Client: The target is a toxin from Eggerthellaceae, possibly just one domain of it: MDDIIVHPHSLKHGLTKEDVAYAWNNFARKRPRGDDYWVALGFDGKGREVELVAAVLADGTLLLIHAKTPATKKFKKELGYGRR

My starting binder is an antibody Fv: VH: QVQLVESGGGVVRPGRSLRLSCAASGFTKNNDPMNWVRQAPGKGLEWVAYINDDGSKKYYRDSVKGRFTISRDDSKNTLYLQMNSLRTEDTAVYYCARMYLEEPPGRYYPEKKVVWGLGTTVTVSS VL: DIVMTQSPLSLSVTPGEPASISCRSSQSVVKDYGFNLLDWYLQKPGHSPQLLIYLADTRASGVPDRFSGSGSGTEYTLKISRVEAEDVGVYYCMQILQHPLTFGQGTKLEIK

Co-folded model of the target and the binder:
Amino acid sequence: MDDIIVHPHSLKHGLTKEDVAYAWNNFARKRPRGDDYWVALGFDGKGREVELVAAVLADGTLLLIHAKTPATKKFKKELGYGRR
Amino acid sequence: QVQLVESGGGVVRPGRSLRLSCAASGFTKNNDPMNWVRQAPGKGLEWVAYINDDGSKKYYRDSVKGRFTISRDDSKNTLYLQMNSLRTEDTAVYYCARMYLEEPPGRYYPEKKVVWGLGTTVTVSS
Amino acid sequence: DIVMTQSPLSLSVTPGEPASISCRSSQSVVKDYGFNLLDWYLQKPGHSPQLLIYLADTRASGVPDRFSGSGSGTEYTLKISRVEAEDVGVYYCMQILQHPLTFGQGTKLEIK
């Protein structure tokens, strides 16, 4: 379980700090996006799928910069969901 | 109380090697990102090396690449810096620094903290 | 390498008076949605550095509210509204945008 700084920008889609921290700590799948980001799909306390993006800063600080529910199809494809 | 303690410094001639250790205690989690930072006598702070939480990423300042190796042993809560082919310009106090997040009382989300060790002195002279 | 330049390099302040320290980066240290990737440290005499401000403007836990940080892009400022004796030491800015991590030269703060 990785602690993360929740940046206010990640809250612009109506999720609370508690929702986004919970979803990050309970992710179903997480993938790197290049060297500087993580992308993840998690669940809030109501069972909603939450798409998450975290920036990895050069000193190793994790900064959650995006959280949104419901997760978009594009985002889920990046994580390997929906393959046929 | 969280604490970092460096050891392994000493006085050596140019071309020799030293291995620095940074022992962590009081942390409830392991696997935080860590850095080595040095300070030459009377000078400012200079970043040396970085290692991420699982050791899969390591970065070095150009002047130490190929000579220094950062590593970690999480079972011992210890960070290492292997310093080979030491030069006089490597003379400094060496600090380890650990970035971690802590939730303050009554707050939901964690805040950034950085803990520095006490430093260990490396002197490279002929 | 991103060069961080502090001014002044030395500062003498009467207790109770304000102090201001500048940090300029050779290129922008802004990332994603305007995050300013700059931290401030204080190294008190005989001690290891301690984090004061992270992400340009957020006080670290336990740091008095007389310390504040501001700035964006290439120019950042640390302000102390009323200097106290415990504030003496050397102040460093540090960028965390990219490797190598780089510090400013330091600003030594003394009491008159």
């Amino acid at each position: 379980m990785d602690d993360i700084i929740v940046h206010p920008h990640s809250l612009k889609h109506g999720l609370t700090k508690e929702d986004v921290a919970y979803a990050w700590n309970n992710f179903a799948r997480k993938r790197p996006r290049g060297d500087d980001y993580w992308v993840a799909l998690g669940f809030d306390g109501k069972g909603r799928e939450v798409e998450l993006v975290a920036a990895v800063l050069a000193d190793g600080t994790l900064l959650l910069i995006h959280a949104k529910t419901p997760a978009t199809k594009k985002f889920k494809k990046e994580l390997g969901y929906g393959r046929r | 109380q969280v604490q970092l303690v460096e050891s392994g410094g000493g006085v050596v001639r140019p071309g020799r090697s030293l291995r620095l250790s940074c022992a962590a205690s009081g942390f409830t989690k392991n696997n935080d990102p860590m850095n080595w930072v040095r300070q030459a006598p009377g000078k400012g702070l200079e970043w040396v090396a970085y290692i991420n939480d699982d050791g899969s990423k390591k970065y070095y300042r150009d002047s130490v690449k190929g000579r220094f190796t950062i590593s970690r042993d999480d079972s011992k809560n210890t960070l290492y810096l292997q310093m080979n082919s030491l030069r006089t310009e490597d003379t400094a106090v060496y600090y380890c620094a650990r970035m971690y997040l802590e939730e303050p009382p009554g707050r939901y989300y964690p805040e950034k903290k950085v803990v520095w060790g006490l430093g260990t002195t490396v002197t490279v002279s002929s | 390498d991103i060069v961080m330049t502090q001014s002044p390099l030395s500062l003498s302040v009467t207790p109770g008076e304000p102090a201001s320290i500048s940090c300029r980066s050779s290129q922008s240290v802004v990332k994603d949605y305007g995050f300013n990737l700059l931290d401030w440290y204080l190294q008190k005499p005989g001690h290891s550095p301690q984090l004061l401000i992270y992400l340009a403007d957020t006080r670290a836990s336990g740091v008095p509210d007389r310390f504040s940080g501001s700035g964006s892009g290439t120019e950042y400022t640390l302000k102390i509204s009323r200097v106290e004796a415990e504030d003496v030491g050397v102040y460093y800015c540090m960028q965390i945008l990219q490797h190598p991590l780089t510090f400013g030269q330091g600003t030594k703060l003394e009491i008159k």

Where does it sit?

Consultant: It covers the target's A58–D59 loop, the flanking strands and the stretch from D3 to H9. All structures and binding changes here are computed, not measured. Binder residues carry HC or LC, for heavy or light chain, and target residues have no prefix. Numbering is sequential along each chain.

Client: The first round is LC H to E at position 99. Good or bad for binding?

Consultant: Bad, by prediction. Histidine rests against A58 and hydrogen-bonds to its backbone. Glutamate keeps the contact but loses the bond, and its charge may be unwelcome near D59. The salt bridge from HC K29 to D3 also disappears.

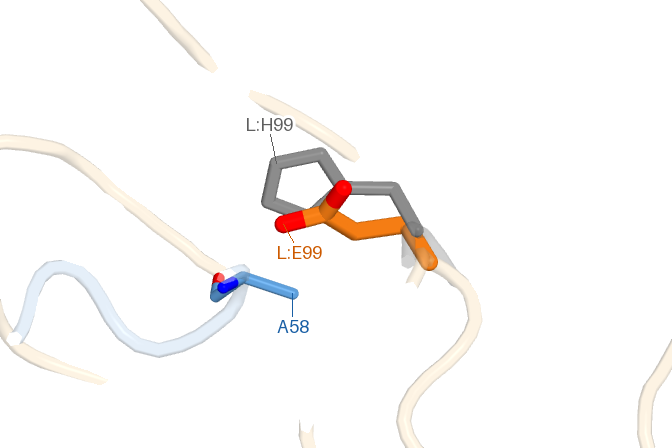
LC H to E at position 99 beside A58, with the old side chain gray, the new one orange and the target blue. Only one of the repeated predictions is pictured each time, with dashes for its possible hydrogen bonds; the description keeps to bonds found in a majority of the models.

Client: Are LC K to Y at position 31, D to V at 32 and H to Y at 99 expected to enhance or reduce affinity?

Consultant: To reduce it greatly. The originals supply a salt bridge to D36 and hydrogen bonds to Y37 and the A58 backbone. The variant cannot be placed reliably, so its contacts are unknown and no single replacement takes the blame.

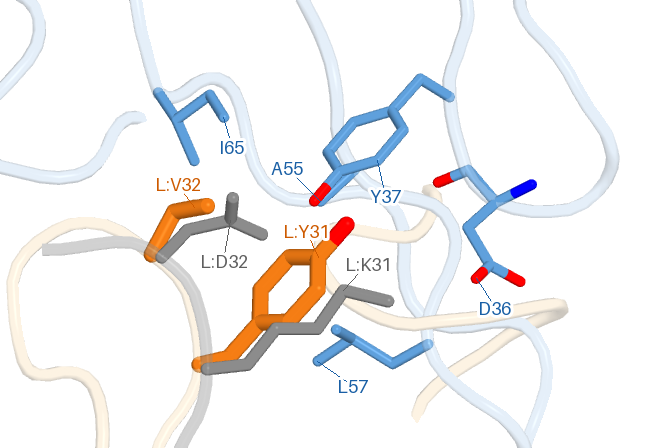
LC K to Y at position 31 and D to V at 32, overlaid on the earlier pose near D36, Y37 and I65.

Client: Do HC M to Y at position 99 and K to Y at 112 make a weaker binder?

Consultant: Yes, weaker in the model. HC M99 lies against T61, which its successor only grazes. HC Y112 packs against I5 and T61 but gives up lysine's salt bridge to D59 and hydrogen bond to T61. Those losses may outweigh the contacts gained.

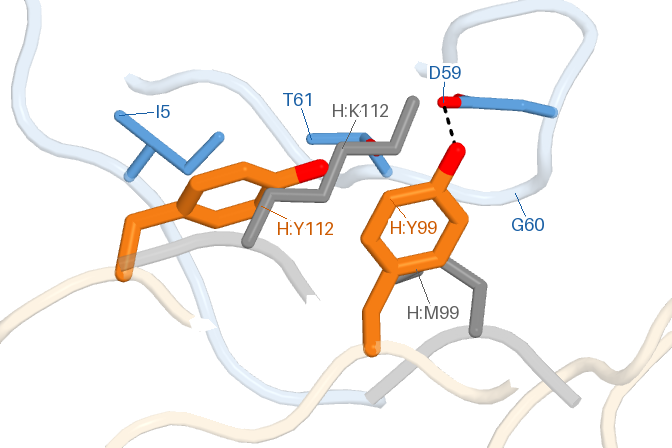
HC M to Y at position 99 and K to Y at 112, with I5, D59 and T61.

Client: Good or bad: LC D to M at position 32, D to R at 39 and L to H at 101?

Consultant: Predicted to be very bad. Arginine might seem to relieve the repulsion between LC D39 and the target's D59, but the set also removes the side chains that bond to Y37 and lie against A58 and D59. Without a trustworthy pose, the cause stays open.

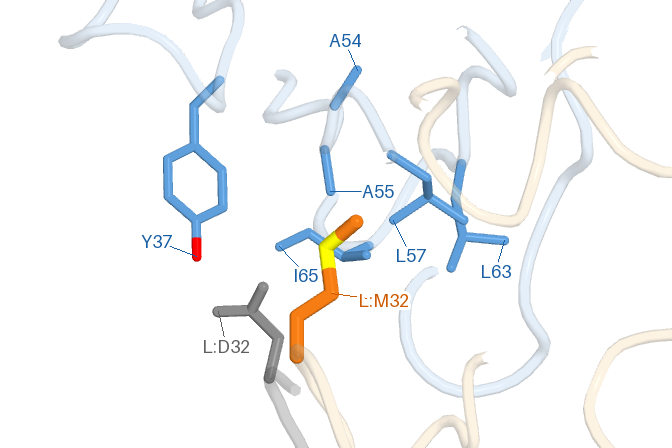
LC D to M at position 32, overlaid on the earlier pose near Y37 and I65.

Client: Should HC P to S at position 33, HC K to I at 112 and LC I to P at 96 enhance or reduce affinity?

Consultant: They are expected to reduce it. Serine loosens the contact with G60, and proline keeps the backbone bond to A58 but leaves L57. Isoleucine reaches I5 yet cannot reproduce lysine's polar bonds to D59 and T61, plausibly a cost again.

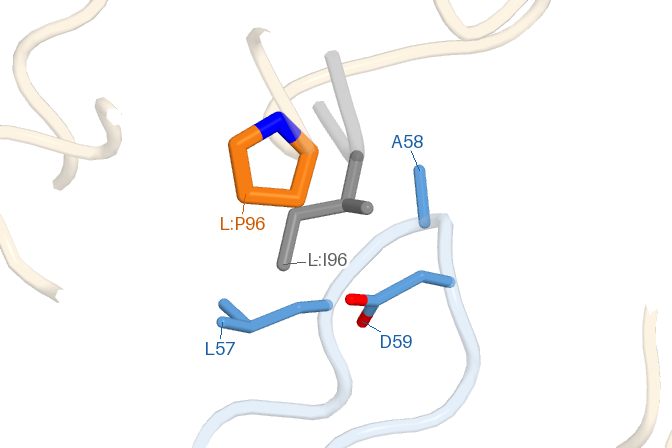
LC I to P at position 96, with L57, A58 and D59.

Client: Does LC I to L at position 96 weaken the binder?

Consultant: No, predicted binding is about unchanged. Leucine loses contact with D59 but preserves the L57 packing and the backbone bond to A58, as suits a similar hydrophobic side chain.

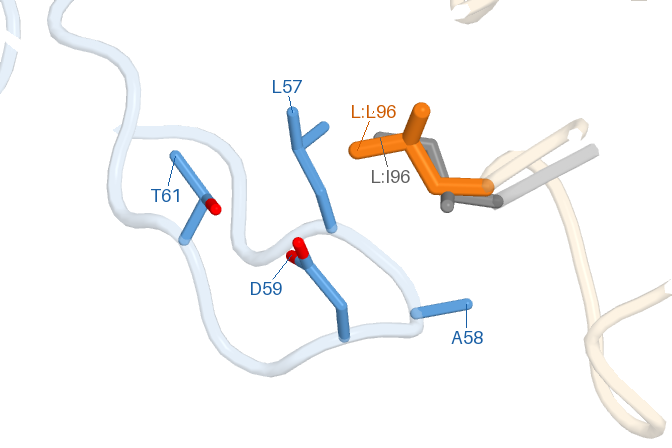
LC I to L at position 96, with L57, A58 and D59.

Client: HC P to S at position 33 alone: good or bad?

Consultant: Neither, as modelled. Proline sits against G60, while serine just brushes D59 and G60. That tolerance suggests the earlier triple suffers from its other replacements, or from the combination.

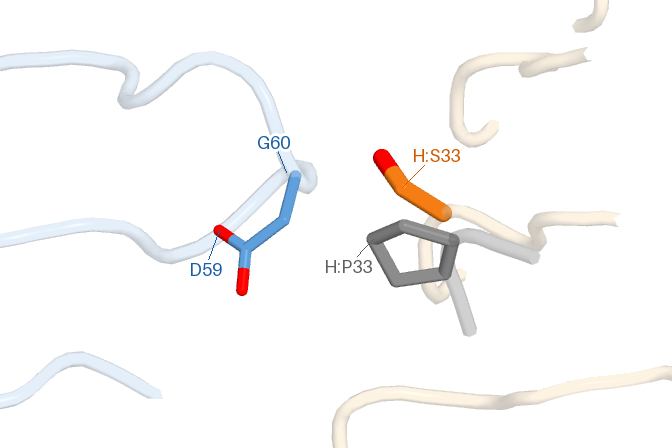
HC P to S at position 33, with D59 and G60.

Client: Is LC F to A at position 35 expected to be affinity-enhancing or affinity-reducing?

Consultant: Expected to be enhancing, and this becomes the working design. Phenylalanine touches H7, H9, L63 and I65, whereas alanine keeps only H7, and HC K112 gains contact with I5. The ring may crowd this surface, though the contacts alone don't explain the gain.

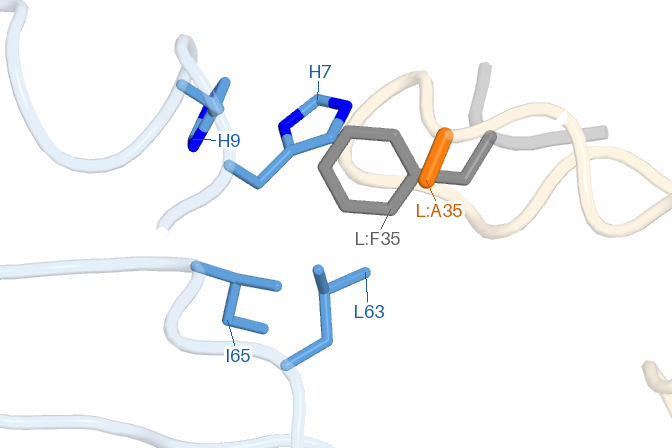
LC F to A at position 35, with H7, H9, L63 and I65.

Client: Does HC Y to H at position 59 weaken that working design?

Consultant: No, computed binding stays much the same. Neither ring makes lasting contact with the target.

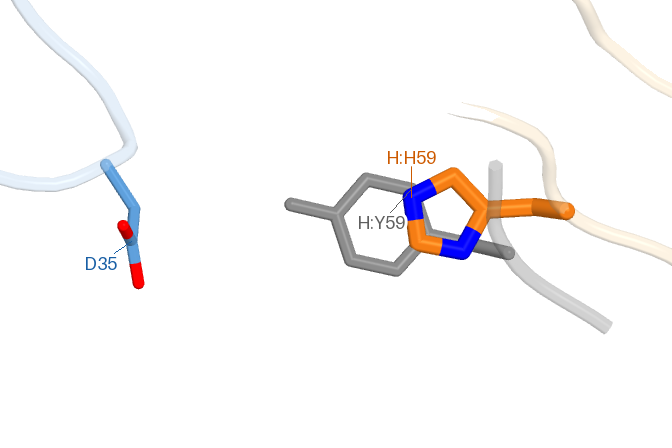
HC Y to H at position 59, with the target's D35.

Client: Good or bad for binding: HC M to L at position 99 with E to R at 103?

Consultant: Good, by prediction, and both are carried forward. Leucine covers G60 and T61, as methionine does in the working design. Glutamate has no steady partner, while arginine grazes D3, and HC P110 now meets I4. A positive charge probably suits the acidic D3, but this round doesn't separate the replacements.

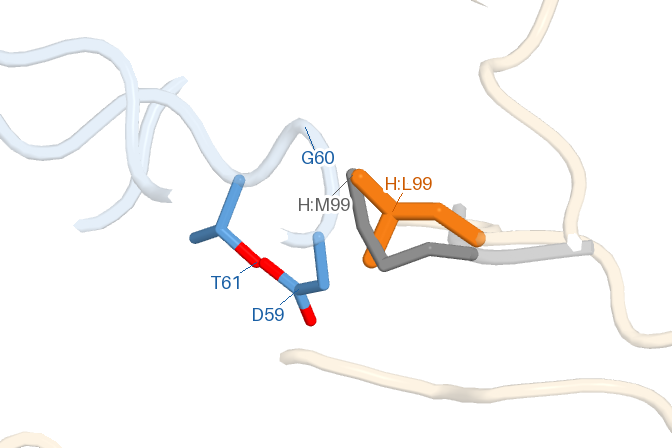
HC M to L at position 99, with D59, G60 and T61.

Client: Would HC P to G at position 33 enhance or reduce affinity?

Consultant: Neither is expected. Glycine gives up the G60 packing and only skims D59, so that contact again looks dispensable.

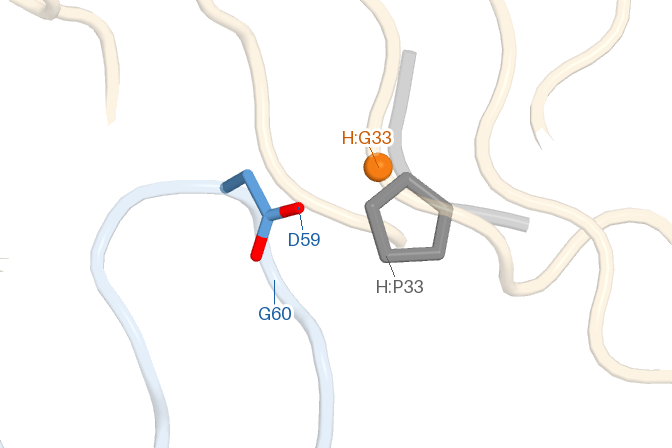
HC P to G at position 33, with D59 and G60.

Client: Do HC L to G at position 99, Y to L at 108 and P to A at 110 weaken binding?

Consultant: No, it is predicted to hold level. Glycine abandons G60 and T61. Leucine retains Y22 from tyrosine's contacts with A21, Y22 and N25, and its backbone bonds to N25. Alanine stays against D3 and I4 and adds a backbone hydrogen bond to I4. Gains may offset losses, and the working design stands.

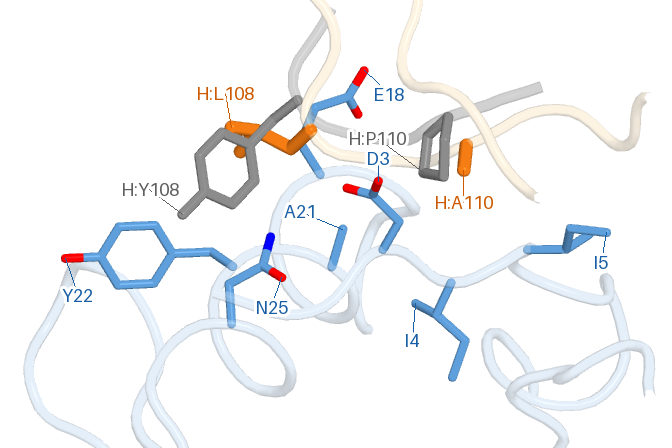
HC Y to L at position 108 and P to A at 110, with D3, I4, Y22 and N25.

Client: Is HC L to Y at position 101 good or bad?

Consultant: Neither, in the model. Both touch D3 and I5. Tyrosine trades the I4 contact for a hydrogen bond to the L62 backbone, apparently an even exchange.

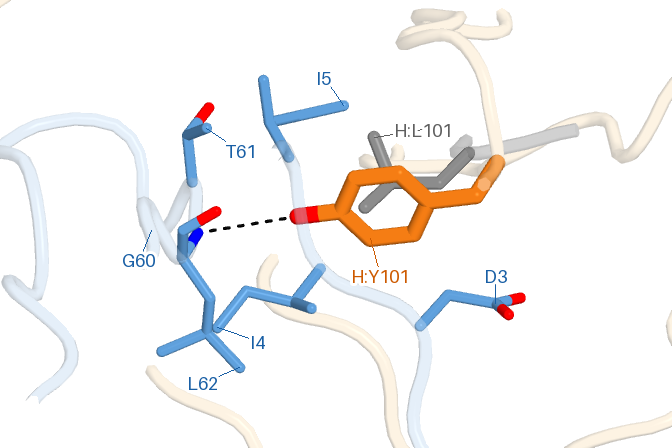
HC L to Y at position 101, with D3, I4, I5 and L62.

Client: And LC Y to G at position 33: enhancing or reducing?

Consultant: Expected to be neither. The ring's packing against H9 and I65 goes, perhaps balanced by a bond from glycine's backbone to H9 and by LC K31 settling against Y37.

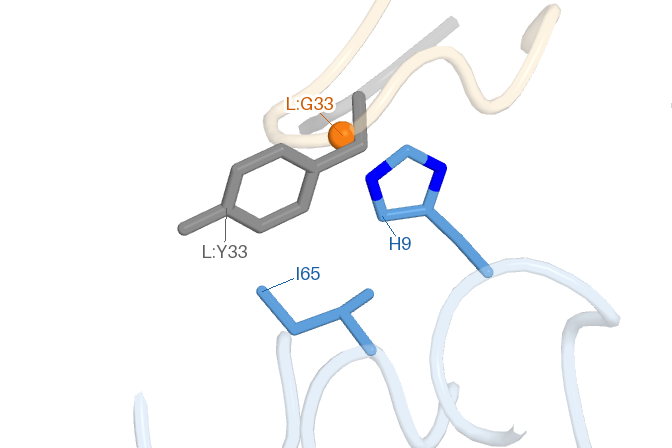
LC Y to G at position 33, with H9 and I65.

Client: Do HC E to W at position 111, LC A to T at 35 and LC L to Y at 55 make a weaker binder?

Consultant: Yes, predicted weaker. Tryptophan, like glutamate, hardly reaches I5. Threonine adds a hydrogen bond to H7 and contact with L63, and tyrosine firms up a faint contact with L57. However, HC L99 shifts from G60 and T61 to D59, and HC P110 loses I4. The added bulk may displace the HC loop.

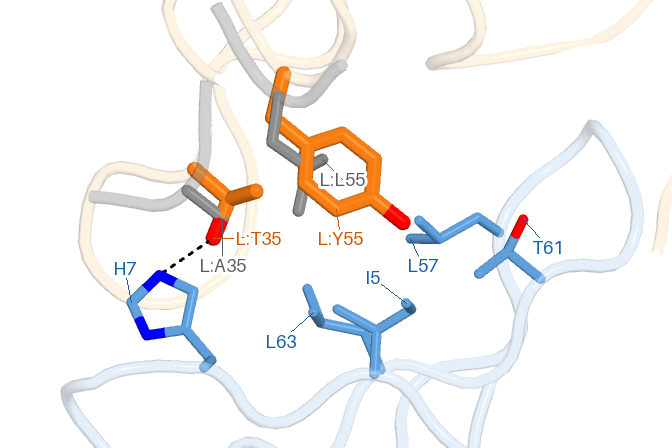
LC A to T at position 35 and L to Y at 55, with H7, L57 and L63.

Client: Good or bad: HC P to G at position 110 with LC K to H at 31?

Consultant: Neither, as computed. Glycine gains the backbone bond to I4 but loses proline's packing against D3 and I4. Histidine leans on Y37, which lysine only brushes in the working design. The pair is not kept.

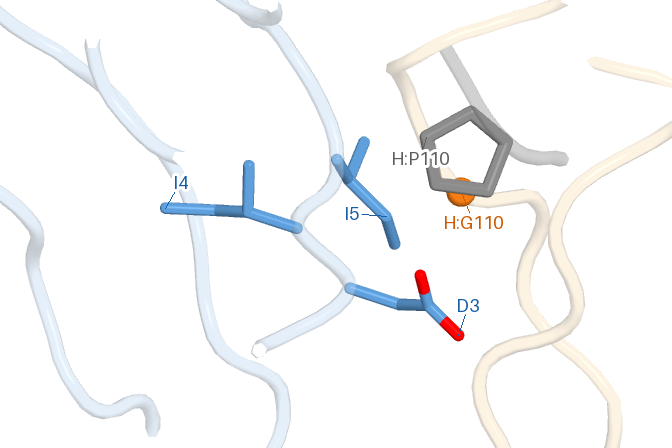
HC P to G at position 110, with D3, I4 and I5.

Client: Are HC L to I at position 99, HC P to A at 110 and LC I to L at 96 expected to enhance or reduce affinity?

Consultant: To enhance it, so all three join the working design. HC I99 keeps T61 and exchanges G60 for D59, while LC L96 preserves the contacts with L57, A58 and D59. HC A110 retains the packing against D3 and I4 and bonds to the I4 backbone, plausibly through the amide hydrogen that proline lacks. HC L101 also reaches L62, and HC R103 closes on D3. No replacement earns the credit alone.

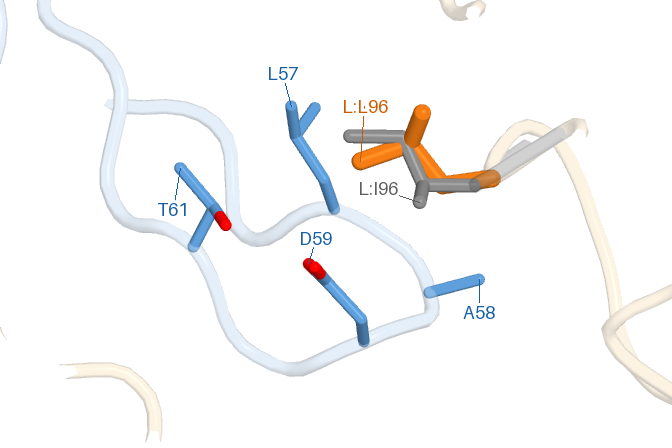
LC I to L at position 96, with L57, A58, D59 and T61.

Client: Which design ranks highest overall?

Consultant: That one, with predicted binding far better than the start's. It carries HC I99, R103 and A110, plus LC A35 and L96: VH: QVQLVESGGGVVRPGRSLRLSCAASGFTKNNDPMNWVRQAPGKGLEWVAYINDDGSKKYYRDSVKGRFTISRDDSKNTLYLQMNSLRTEDTAVYYCARIYLERPPGRYYAEKKVVWGLGTTVTVSS VL: DIVMTQSPLSLSVTPGEPASISCRSSQSVVKDYGANLLDWYLQKPGHSPQLLIYLADTRASGVPDRFSGSGSGTEYTLKISRVEAEDVGVYYCMQLLQHPLTFGQGTKLEIK

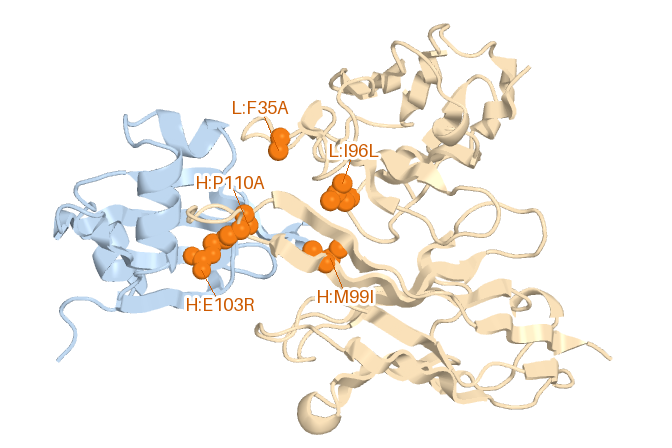
The final complex, with the target pale blue, the binder pale orange and side chains that differ from the start as orange spheres.

Client: So what does this target want from a binder?

Consultant: Around L57 to T61, the predictions favor aliphatic side chains at LC 96 and HC 99, histidine at LC 99 to bond with the A58 backbone, and lysine at HC 112 to pair with D59, although that lysine is never replaced alone. Near D3 and I4, they favor positive charge from HC K29 and R103, and a small residue with a free backbone amide at HC 110, judging from contacts and combined replacements. Facing H7, they prefer alanine to phenylalanine at LC 35.

HC 33, HC 101 and LC 33 tolerate the alternatives tried. The predictions discourage glutamate at LC 99, sets that trade away the HC 112 charge or replace LC D32 with a hydrophobic residue, and added bulk at HC 111, LC 35 and LC 55 together.